# Side-chain swaps in a minibinder against the UPF0102 protein HED60_18830

The target was the UPF0102 protein HED60_18830 from Planctomycetales.

Target sequence: MRRWMQLLMRGPDRAVTLGARGERAAASHLKHTGYRILAKNLRSRFGEIDLLAEHRPSGTIIIVEVKTMRSEDPPPEVHVDHHKRRKLSALASQLVKRYRLEDRPVRFDVIGIVWPEGEKQPSRLTHHEAAFESTL

Starting binder sequence: MDDLNLDPETRAEARELLAMYTSAYRGTLRSFRRFRARVRAAGGRMTPRERARYRDYLLSIRSNARLARHEAEELAQ

Backbone model:
Amino acid sequence: MRRWMQLLMRGPDRAVTLGARGERAAASHLKHTGYRILAKNLRSRFGEIDLLAEHRPSGTIIIVEVKTMRSEDPPPEVHVDHHKRRKLSALASQLVKRYRLEDRPVRFDVIGIVWPEGEKQPSRLTHHEAAFESTL
Amino acid sequence: MDDLNLDPETRAEARELLAMYTSAYRGTLRSFRRFRARVRAAGGRMTPRERARYRDYLLSIRSNARLARHEAEELAQ
Repeated sequence: MRRWMQLLMRGPDRAVTLGARGERAAASHLKHTGYRILAKNLRSRFGEIDLLAEHRPSGTIIIVEVKTMRSEDPPPEVHVDHHKRRKLSALASQLVKRYRLEDRPVRFDVIGIVWPEGEKQPSRLTHHEAAFESTL
Repeated sequence: MDDLNLDPETRAEARELLAMYTSAYRGTLRSFRRFRARVRAAGGRMTPRERARYRDYLLSIRSNARLARHEAEELAQ
């Protein structure tokens, strides 16, 4: 059932947050590089997932965290702390079971975006595959 | 520092997480075995796409096993 006030809850104008701009850019990148977006901004008591995607060539289910910053110094951090990793892994397990994706490997990626103040497009987008494993 | 007994609520969460990671580990491992069988039946050589999927399976299985072990260790203390 659709909520009656969705238009009002979305916000009134084009002044979107830096994070929301970054997420849209990350989603666009994924669509153009062989991914299908399955869901956005998933929440549970275990945490939040920015983007859930399928890598169509390999069939891998991708949990994507988007990190957006205004400058390259310091660069977007690719490391995910252990507590967040633990909670995101639990959420991923719930989603895989709920949507009957148990036949698929699951991977955690980070997309780092640099979007300088006043720019209409990001100046850098870097897609780090398997970023959780690199933090070990 | 030696670990301490978990409170009841924290223990309940650890048990739930352990069950979830164990289920994911077993399911992913089953799927990985089927994937390997398909590769063998097709001659044993993997395409670049299949090699990427193979890597992703190994990472996923290892991650779930590590997470399950962590929860089990917490519950044993």

All structures and outcomes below came from computational prediction, and none was measured in an assay.

## Contacts along both binder helices

With Y21R+L59N, predicted binding went down. In the starting binder, Tyr21 on helix 1 packed against target Arg86, Ser89 and Ala90 and hydrogen-bonded to the Arg86 backbone, while Leu59 on helix 2 rested on target Glu133. The variant could not be placed reliably, perhaps because it lost hydrophobic surface and brought a positive charge near target Arg86.

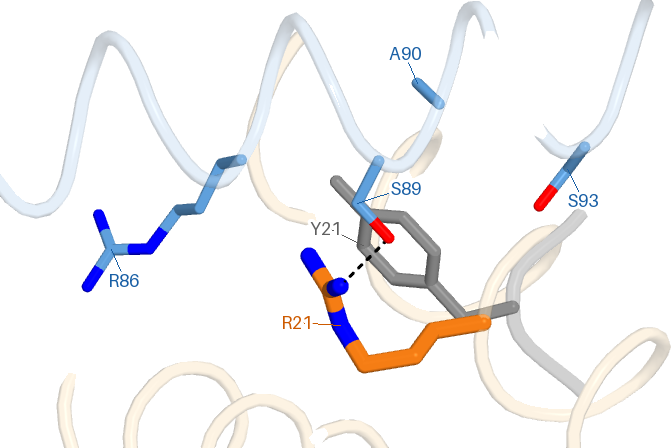
Y21R beside target Arg86, Ser89, Ala90 and Ser93, with the old side chain gray, the new one orange and target residues blue. Each close-up shows one of several predicted models, with close polar atoms joined by dashes; some don't hold up in repeat predictions, and the text doesn't count them.

The short version for L17V+R53N+N64Y was weaker predicted binding. Binder Leu17 had packed on target Phe46, and binder Arg53 had hydrogen-bonded to the backbone of target Ser58 and Asp103. Binder Asn64 had no lasting contact. No dependable pose emerged, possibly because the shorter valine and asparagine could not reach those partners.

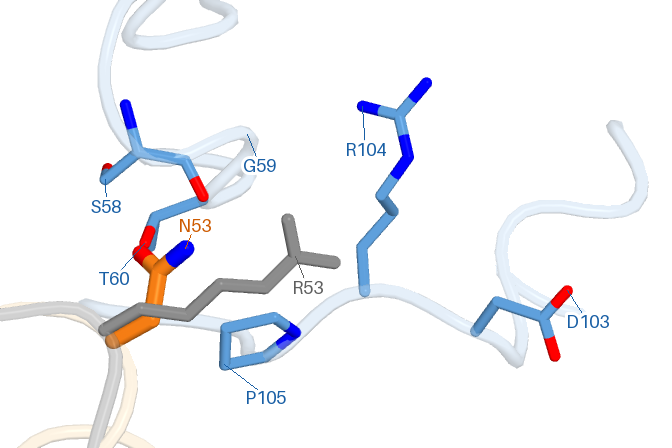
R53N superimposed beside target Ser58, Asp103, Arg104 and Pro105.

## Helix 2 and the target's Pro57 and Pro105 loops

R49A merited a look because it greatly improved predicted binding. Alanine kept the arginine's packing on target Pro57, and binder Glu13 gained a salt bridge with target Arg86. These contacts hardly explained so large an effect, although shedding a long, positive side chain may have suited this arginine-rich surface. The variant became the parent sequence, the base for further swaps.

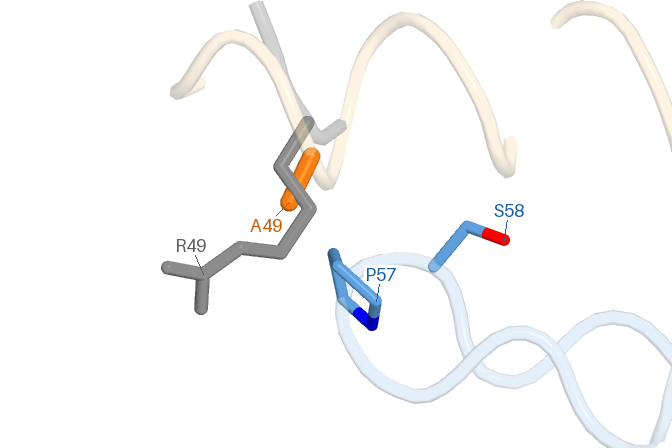
R49A beside target Pro57 and Ser58.

When Y57I+R66L+H70Q was introduced, modelled binding fell sharply, and the binder's position became uncertain. Binder Tyr57 had packed on target Pro105 and donated a hydrogen bond to the Asp103 backbone, which an isoleucine side chain cannot do. That loss was the likeliest cause, since binder Arg66 had no stable contact in the parent sequence and His70 only grazed target His82.

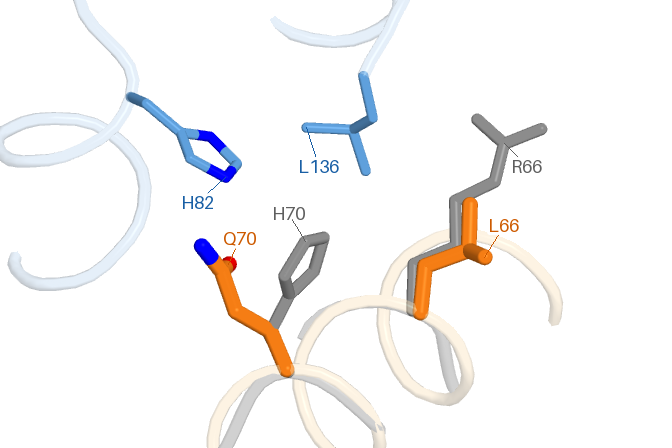
H70Q and R66L superimposed near target His82 and Leu136.

For L17W+R53F+E71Q, the prediction was much weaker binding, with the binder in a different pose. Its Trp17 lay on target Arg24 and Ser28, its Phe53 on target Pro75 to Val78 and His128, and its Gln71 hydrogen-bonded to target His32. The original site had probably become less favorable without the hydrogen bonds of binder Arg53 and the salt bridge from binder Glu71 to target Arg86.

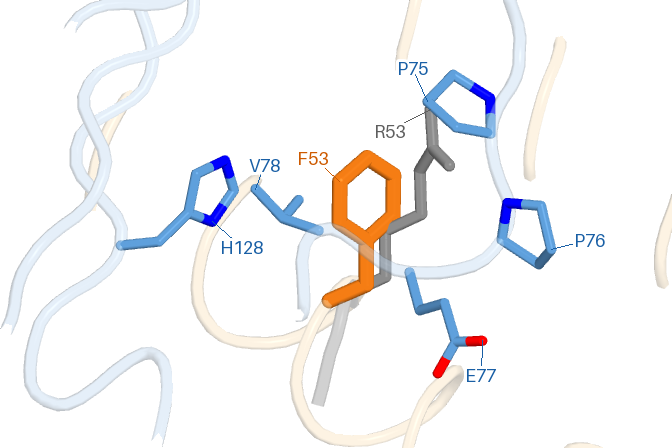
R53F, superimposed beside target Pro75, Pro76, Glu77, Val78 and His128.

## Around target Arg86 and the binder's periphery

R15E+H70Y was of interest because it impaired predicted binding. Binder position 15 made no persistent contact as either residue, while binder Tyr70 packed on target His82 and Arg86, where histidine had only brushed His82. The contacts did not explain the decline.

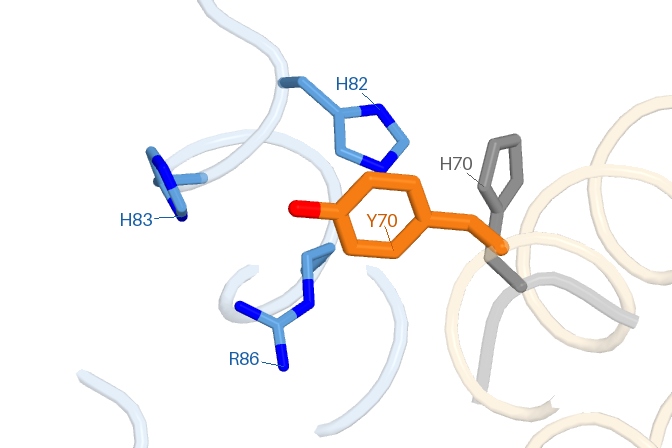
H70Y beside target His82, His83 and Arg86.

Making Y21F+H70Y raised predicted binding. Binder Phe21 still packed on target Ser89 and Ala90 but gave up the hydrogen bond to the Arg86 backbone, and binder Tyr70 again covered target His82 and Arg86. The hydroxyl at position 21 therefore seemed dispensable, although neither swap was tested alone. Both were carried into the parent sequence.

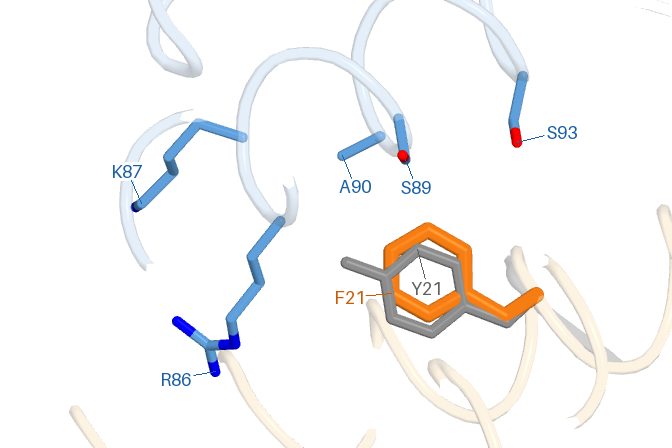
Y21F beside target Arg86, Ser89, Ala90 and Ser93.

In short, L4S left predicted binding about the same. Neither leucine nor serine in this binder loop made steady contact with the target, which probably explained the indifference. The parent sequence kept Leu4.

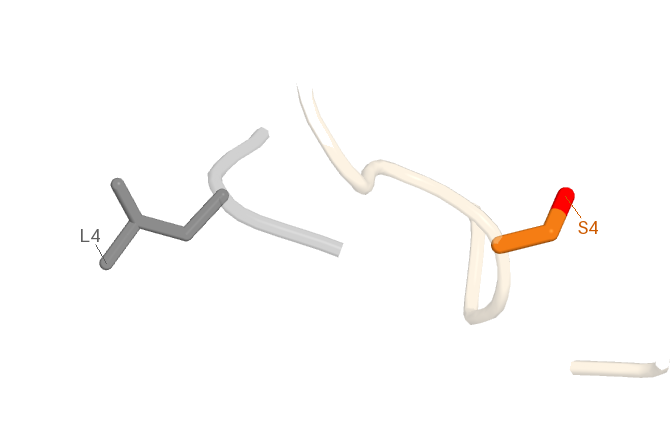
L4S, with no target residue close enough to be drawn.

R15E+R36L+E74L deserved attention because it improved modelled binding. Binder positions 15 and 36 stayed clear of the target, and Leu74 just reached target Arg86. Elsewhere, binder Ser31 gained a hydrogen bond to target Asp103, and binder Arg66 packed on target Leu136. The benefit may have been indirect, through the binder's charge or helix positioning, and could not be assigned to one swap. All three entered the parent sequence.

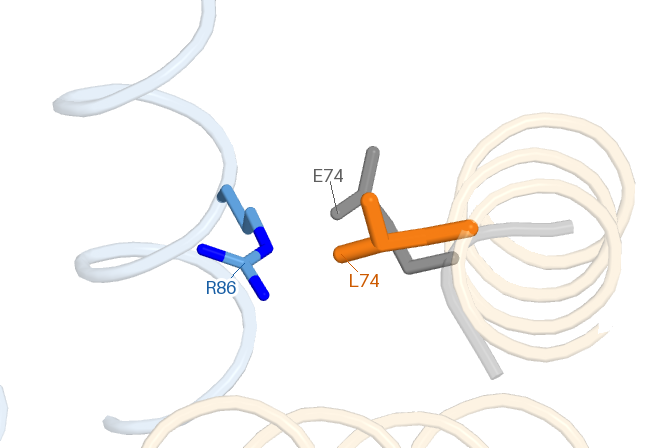
E74L beside target Arg86.

## The target's Phe46 patch and flanking contacts

With L17R alone, predicted binding dropped steeply, and no reliable pose remained. Binder Leu17 had provided a hydrophobic partner for target Phe46. Arginine probably matched that ring poorly while placing a positive charge near target Arg86.

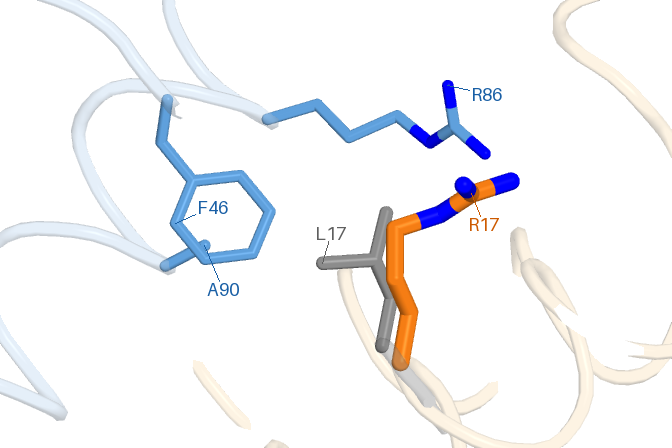
L17R superimposed beside target Phe46, Arg86 and Ala90.

The computed result for E16I+L59F was weaker binding. Binder Ile16 only skimmed target Arg45 and Phe46, whereas glutamate had formed a salt bridge with Arg45. Binder Phe59 extended its packing from target Glu133 to Arg107 and Phe132, but binder Ser31 lost a hydrogen bond to target Asp103. The added packing apparently did not repay the lost polar contacts.

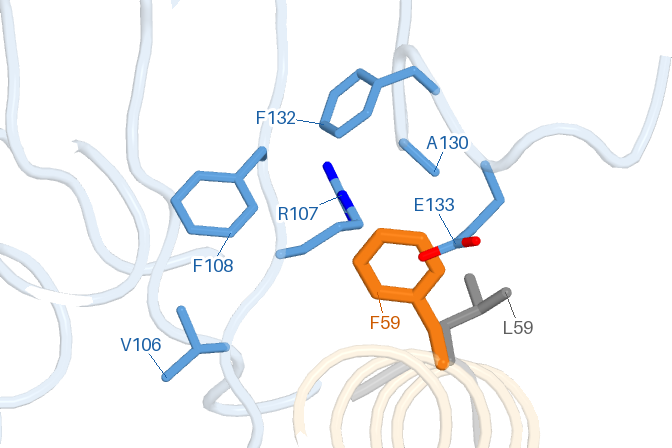
L59F beside target Arg107, Phe132 and Glu133.

F21Y+E71R was notable for greatly impairing predicted binding. The binder shifted to another pose, with Tyr21 hydrogen-bonded to target His29 and Arg71 to the backbone of target His32. Because Tyr21 had fitted the original site earlier, the likelier cause was the charge reversal, which would turn the salt bridge with target Arg86 into repulsion.

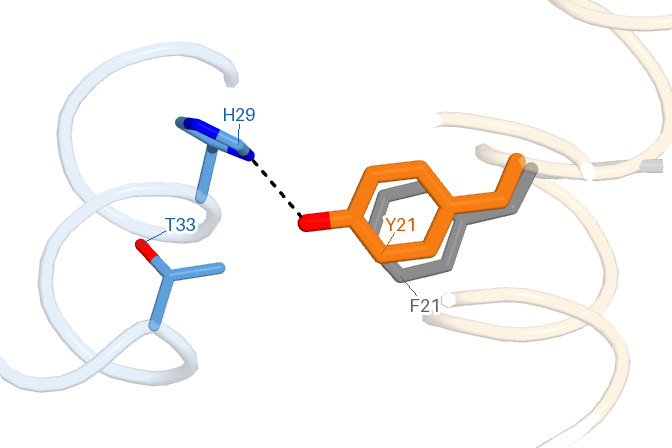
F21Y, superimposed beside target His29 and Thr33.

When L17F+R34V was made, modelled binding fell heavily, and the complex could not be predicted with confidence. Binder Leu17 had packed on target Phe46, and binder Arg34 had formed a salt bridge with target Asp103. Valine could not keep that bridge, and phenylalanine may have been too bulky, but the two effects could not be separated.

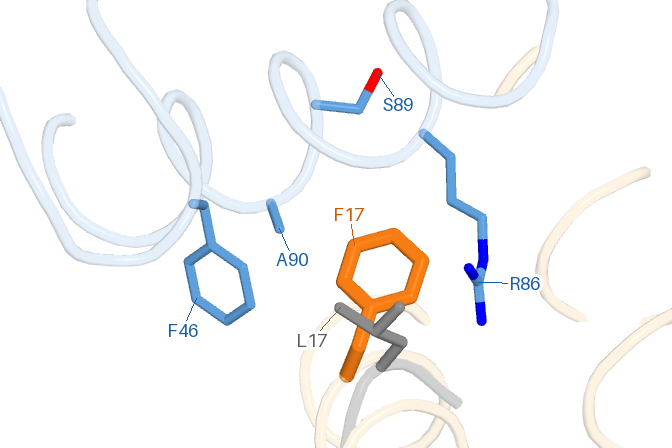
L17F superimposed beside target Phe46, Arg86, Ser89 and Ala90.

## The target's Asp103–Arg107 segment and Glu133

The short version for Y57H was much weaker predicted binding. Histidine still packed on target Pro105 but lost the hydrogen bond to the Asp103 backbone. Binder Ser31 also lost a hydrogen bond to target Asp103, and binder Arg53 its packing on target Ser58. This single swap suggested that tyrosine's reach and hydroxyl helped hold the neighboring contacts together.

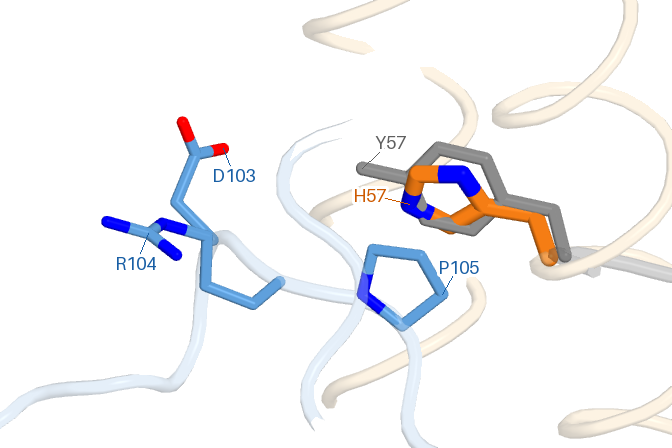
Y57H beside target Asp103, Arg104 and Pro105.

E16R+F21Y+D56S warranted a look because it severely weakened predicted binding, leaving no trustworthy pose. In the parent sequence, Glu16 paired with target Arg45, Phe21 packed on target Arg86, Ser89 and Ala90, and Asp56 bridged to target Arg107 and hydrogen-bonded to Thr60. Removing both acids, with one replaced by a positive charge, probably mattered more than restoring the tyrosine.

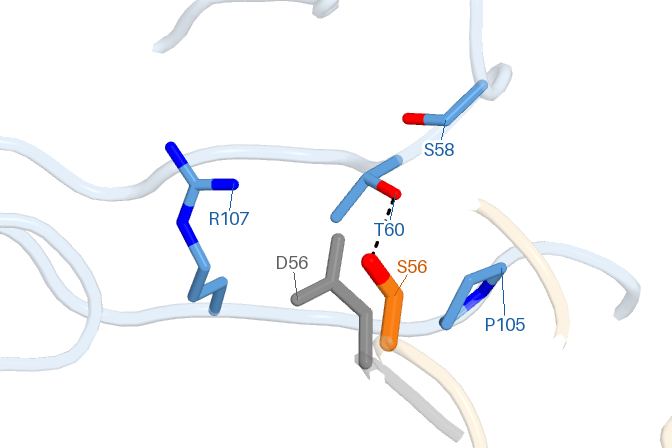
D56S beside target Ser58, Thr60, Pro105 and Arg107.

With F21S+R53K, predicted binding went far down. Binder Ser21 no longer held any steady contact. Binder Lys53 kept the packing on target Ser58 and Pro105 but not arginine's backbone hydrogen bonds, and binder Leu59 came away from target Glu133. Positive charge alone thus seemed a poor substitute for arginine's branched hydrogen-bonding group, although the missing ring at position 21 could also have accounted for the loss.

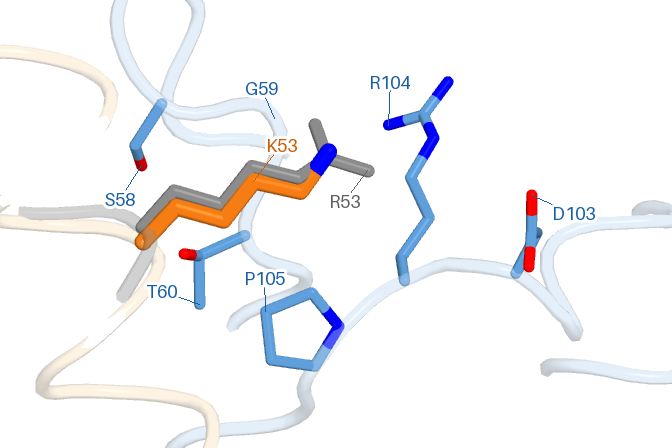
R53K beside target Ser58, Asp103, Arg104 and Pro105.

For A14G+L59T, the prediction was much poorer binding. Glycine lost binder Ala14's light touch on target Arg86, while binder Thr59 still packed on target Glu133. Farther away, binder Ser31 and Arg53 each lost a hydrogen bond to target Asp103. Glycine and threonine both favor helices less than the residues they replaced, so the binder may have loosened.

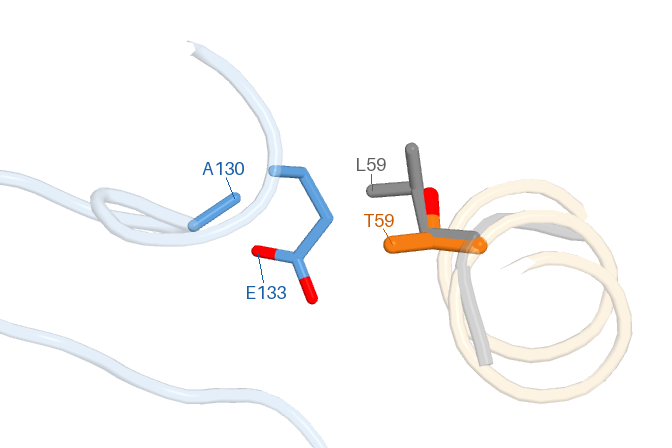
L59T beside target Ala130 and Glu133.

## Binder contacts with the target's Arg86–Gln94 helix

E13T+M20K+S31A was of note because it reduced predicted binding. Binder Thr13 only grazed target Arg86, where glutamate had formed a salt bridge with Lys87. Binder Lys20 kept methionine's contact with target Phe46 but lost Ala90 and Gln94, and binder Ala31 packed on target Asp103 without hydrogen bonding. Any of these losses could have contributed.

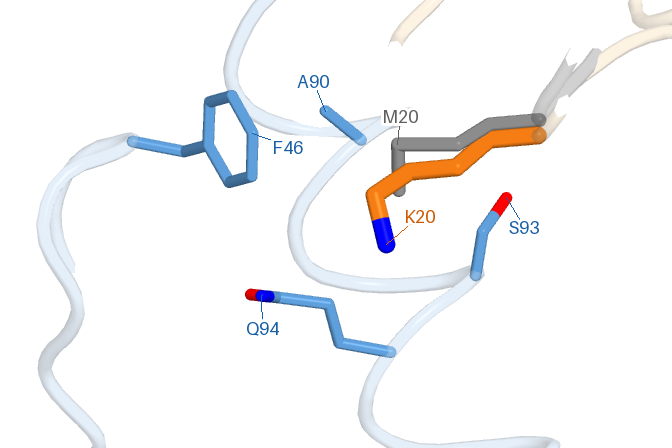
M20K beside target Phe46, Ala90, Ser93 and Gln94.

Introducing F21Y+E71Y sharply lowered modelled binding, and the binder had no well-defined placement. Its Phe21 had packed on target Arg86, Ser89 and Ala90, and its Glu71 had paired with Arg86. Losing that acid was a plausible cause, as every variant without it fared poorly, though each also carried other swaps.

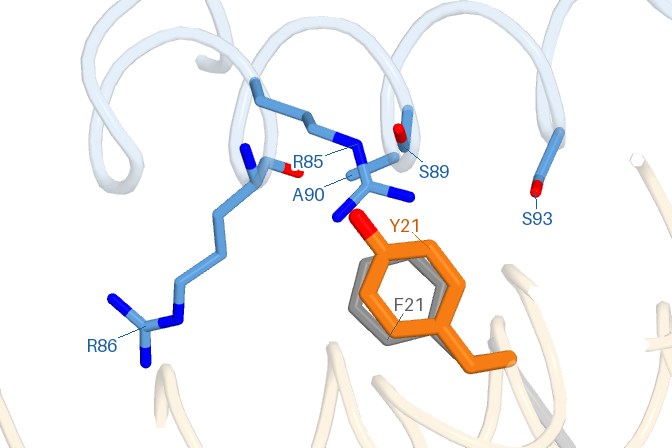
F21Y superimposed beside target Arg86, Ser89, Ala90 and Ser93.

## What the target wants from a binder

The best design combined R15E+Y21F+R36L+R49A+H70Y+E74L. It had a confidently modelled interface and was predicted to bind far better than the starting binder.

Final binder sequence: MDDLNLDPETRAEAEELLAMFTSAYRGTLRSFRRFLARVRAAGGRMTPAERARYRDYLLSIRSNARLARYEAELLAQ

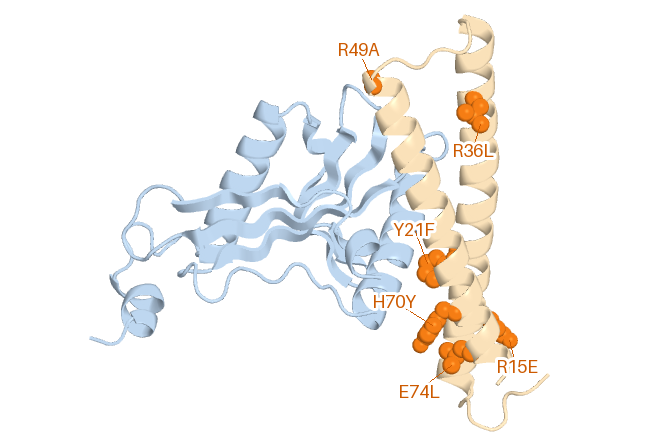
The final complex, with the target pale blue, the binder pale orange and side chains that differ from the start as orange spheres.

On binder helix 1, the predictions favored hydrophobic side chains: Leu17 and Met20 against target Phe46, and Phe21 against target Arg86, Ser89 and Ala90. On helix 2, they favored a small alanine at position 49 beside target Pro57, and retained Leu59 on target Glu133 and Tyr70 on target His82 and Arg86.

At the target's Asp103–Pro105 loop, they favored hydrogen-bond donors with the right reach, namely binder Tyr57 and Arg53, supported by Ser31 and Arg34. They also favored acids facing the target's basic residues, with binder Glu13, Glu16, Asp56 and Glu71 paired with target Lys87, Arg45, Arg107 and Arg86, respectively.

The predictions argued against removing or reversing those acids, putting charge or extra bulk at binder position 17, shortening the side chains at 21, 53 or 57, and adding residues that weaken helices. Only the preferences at positions 17, 49 and 57 had support from single swaps, and the rest were inferred from combined swaps and modelled contacts.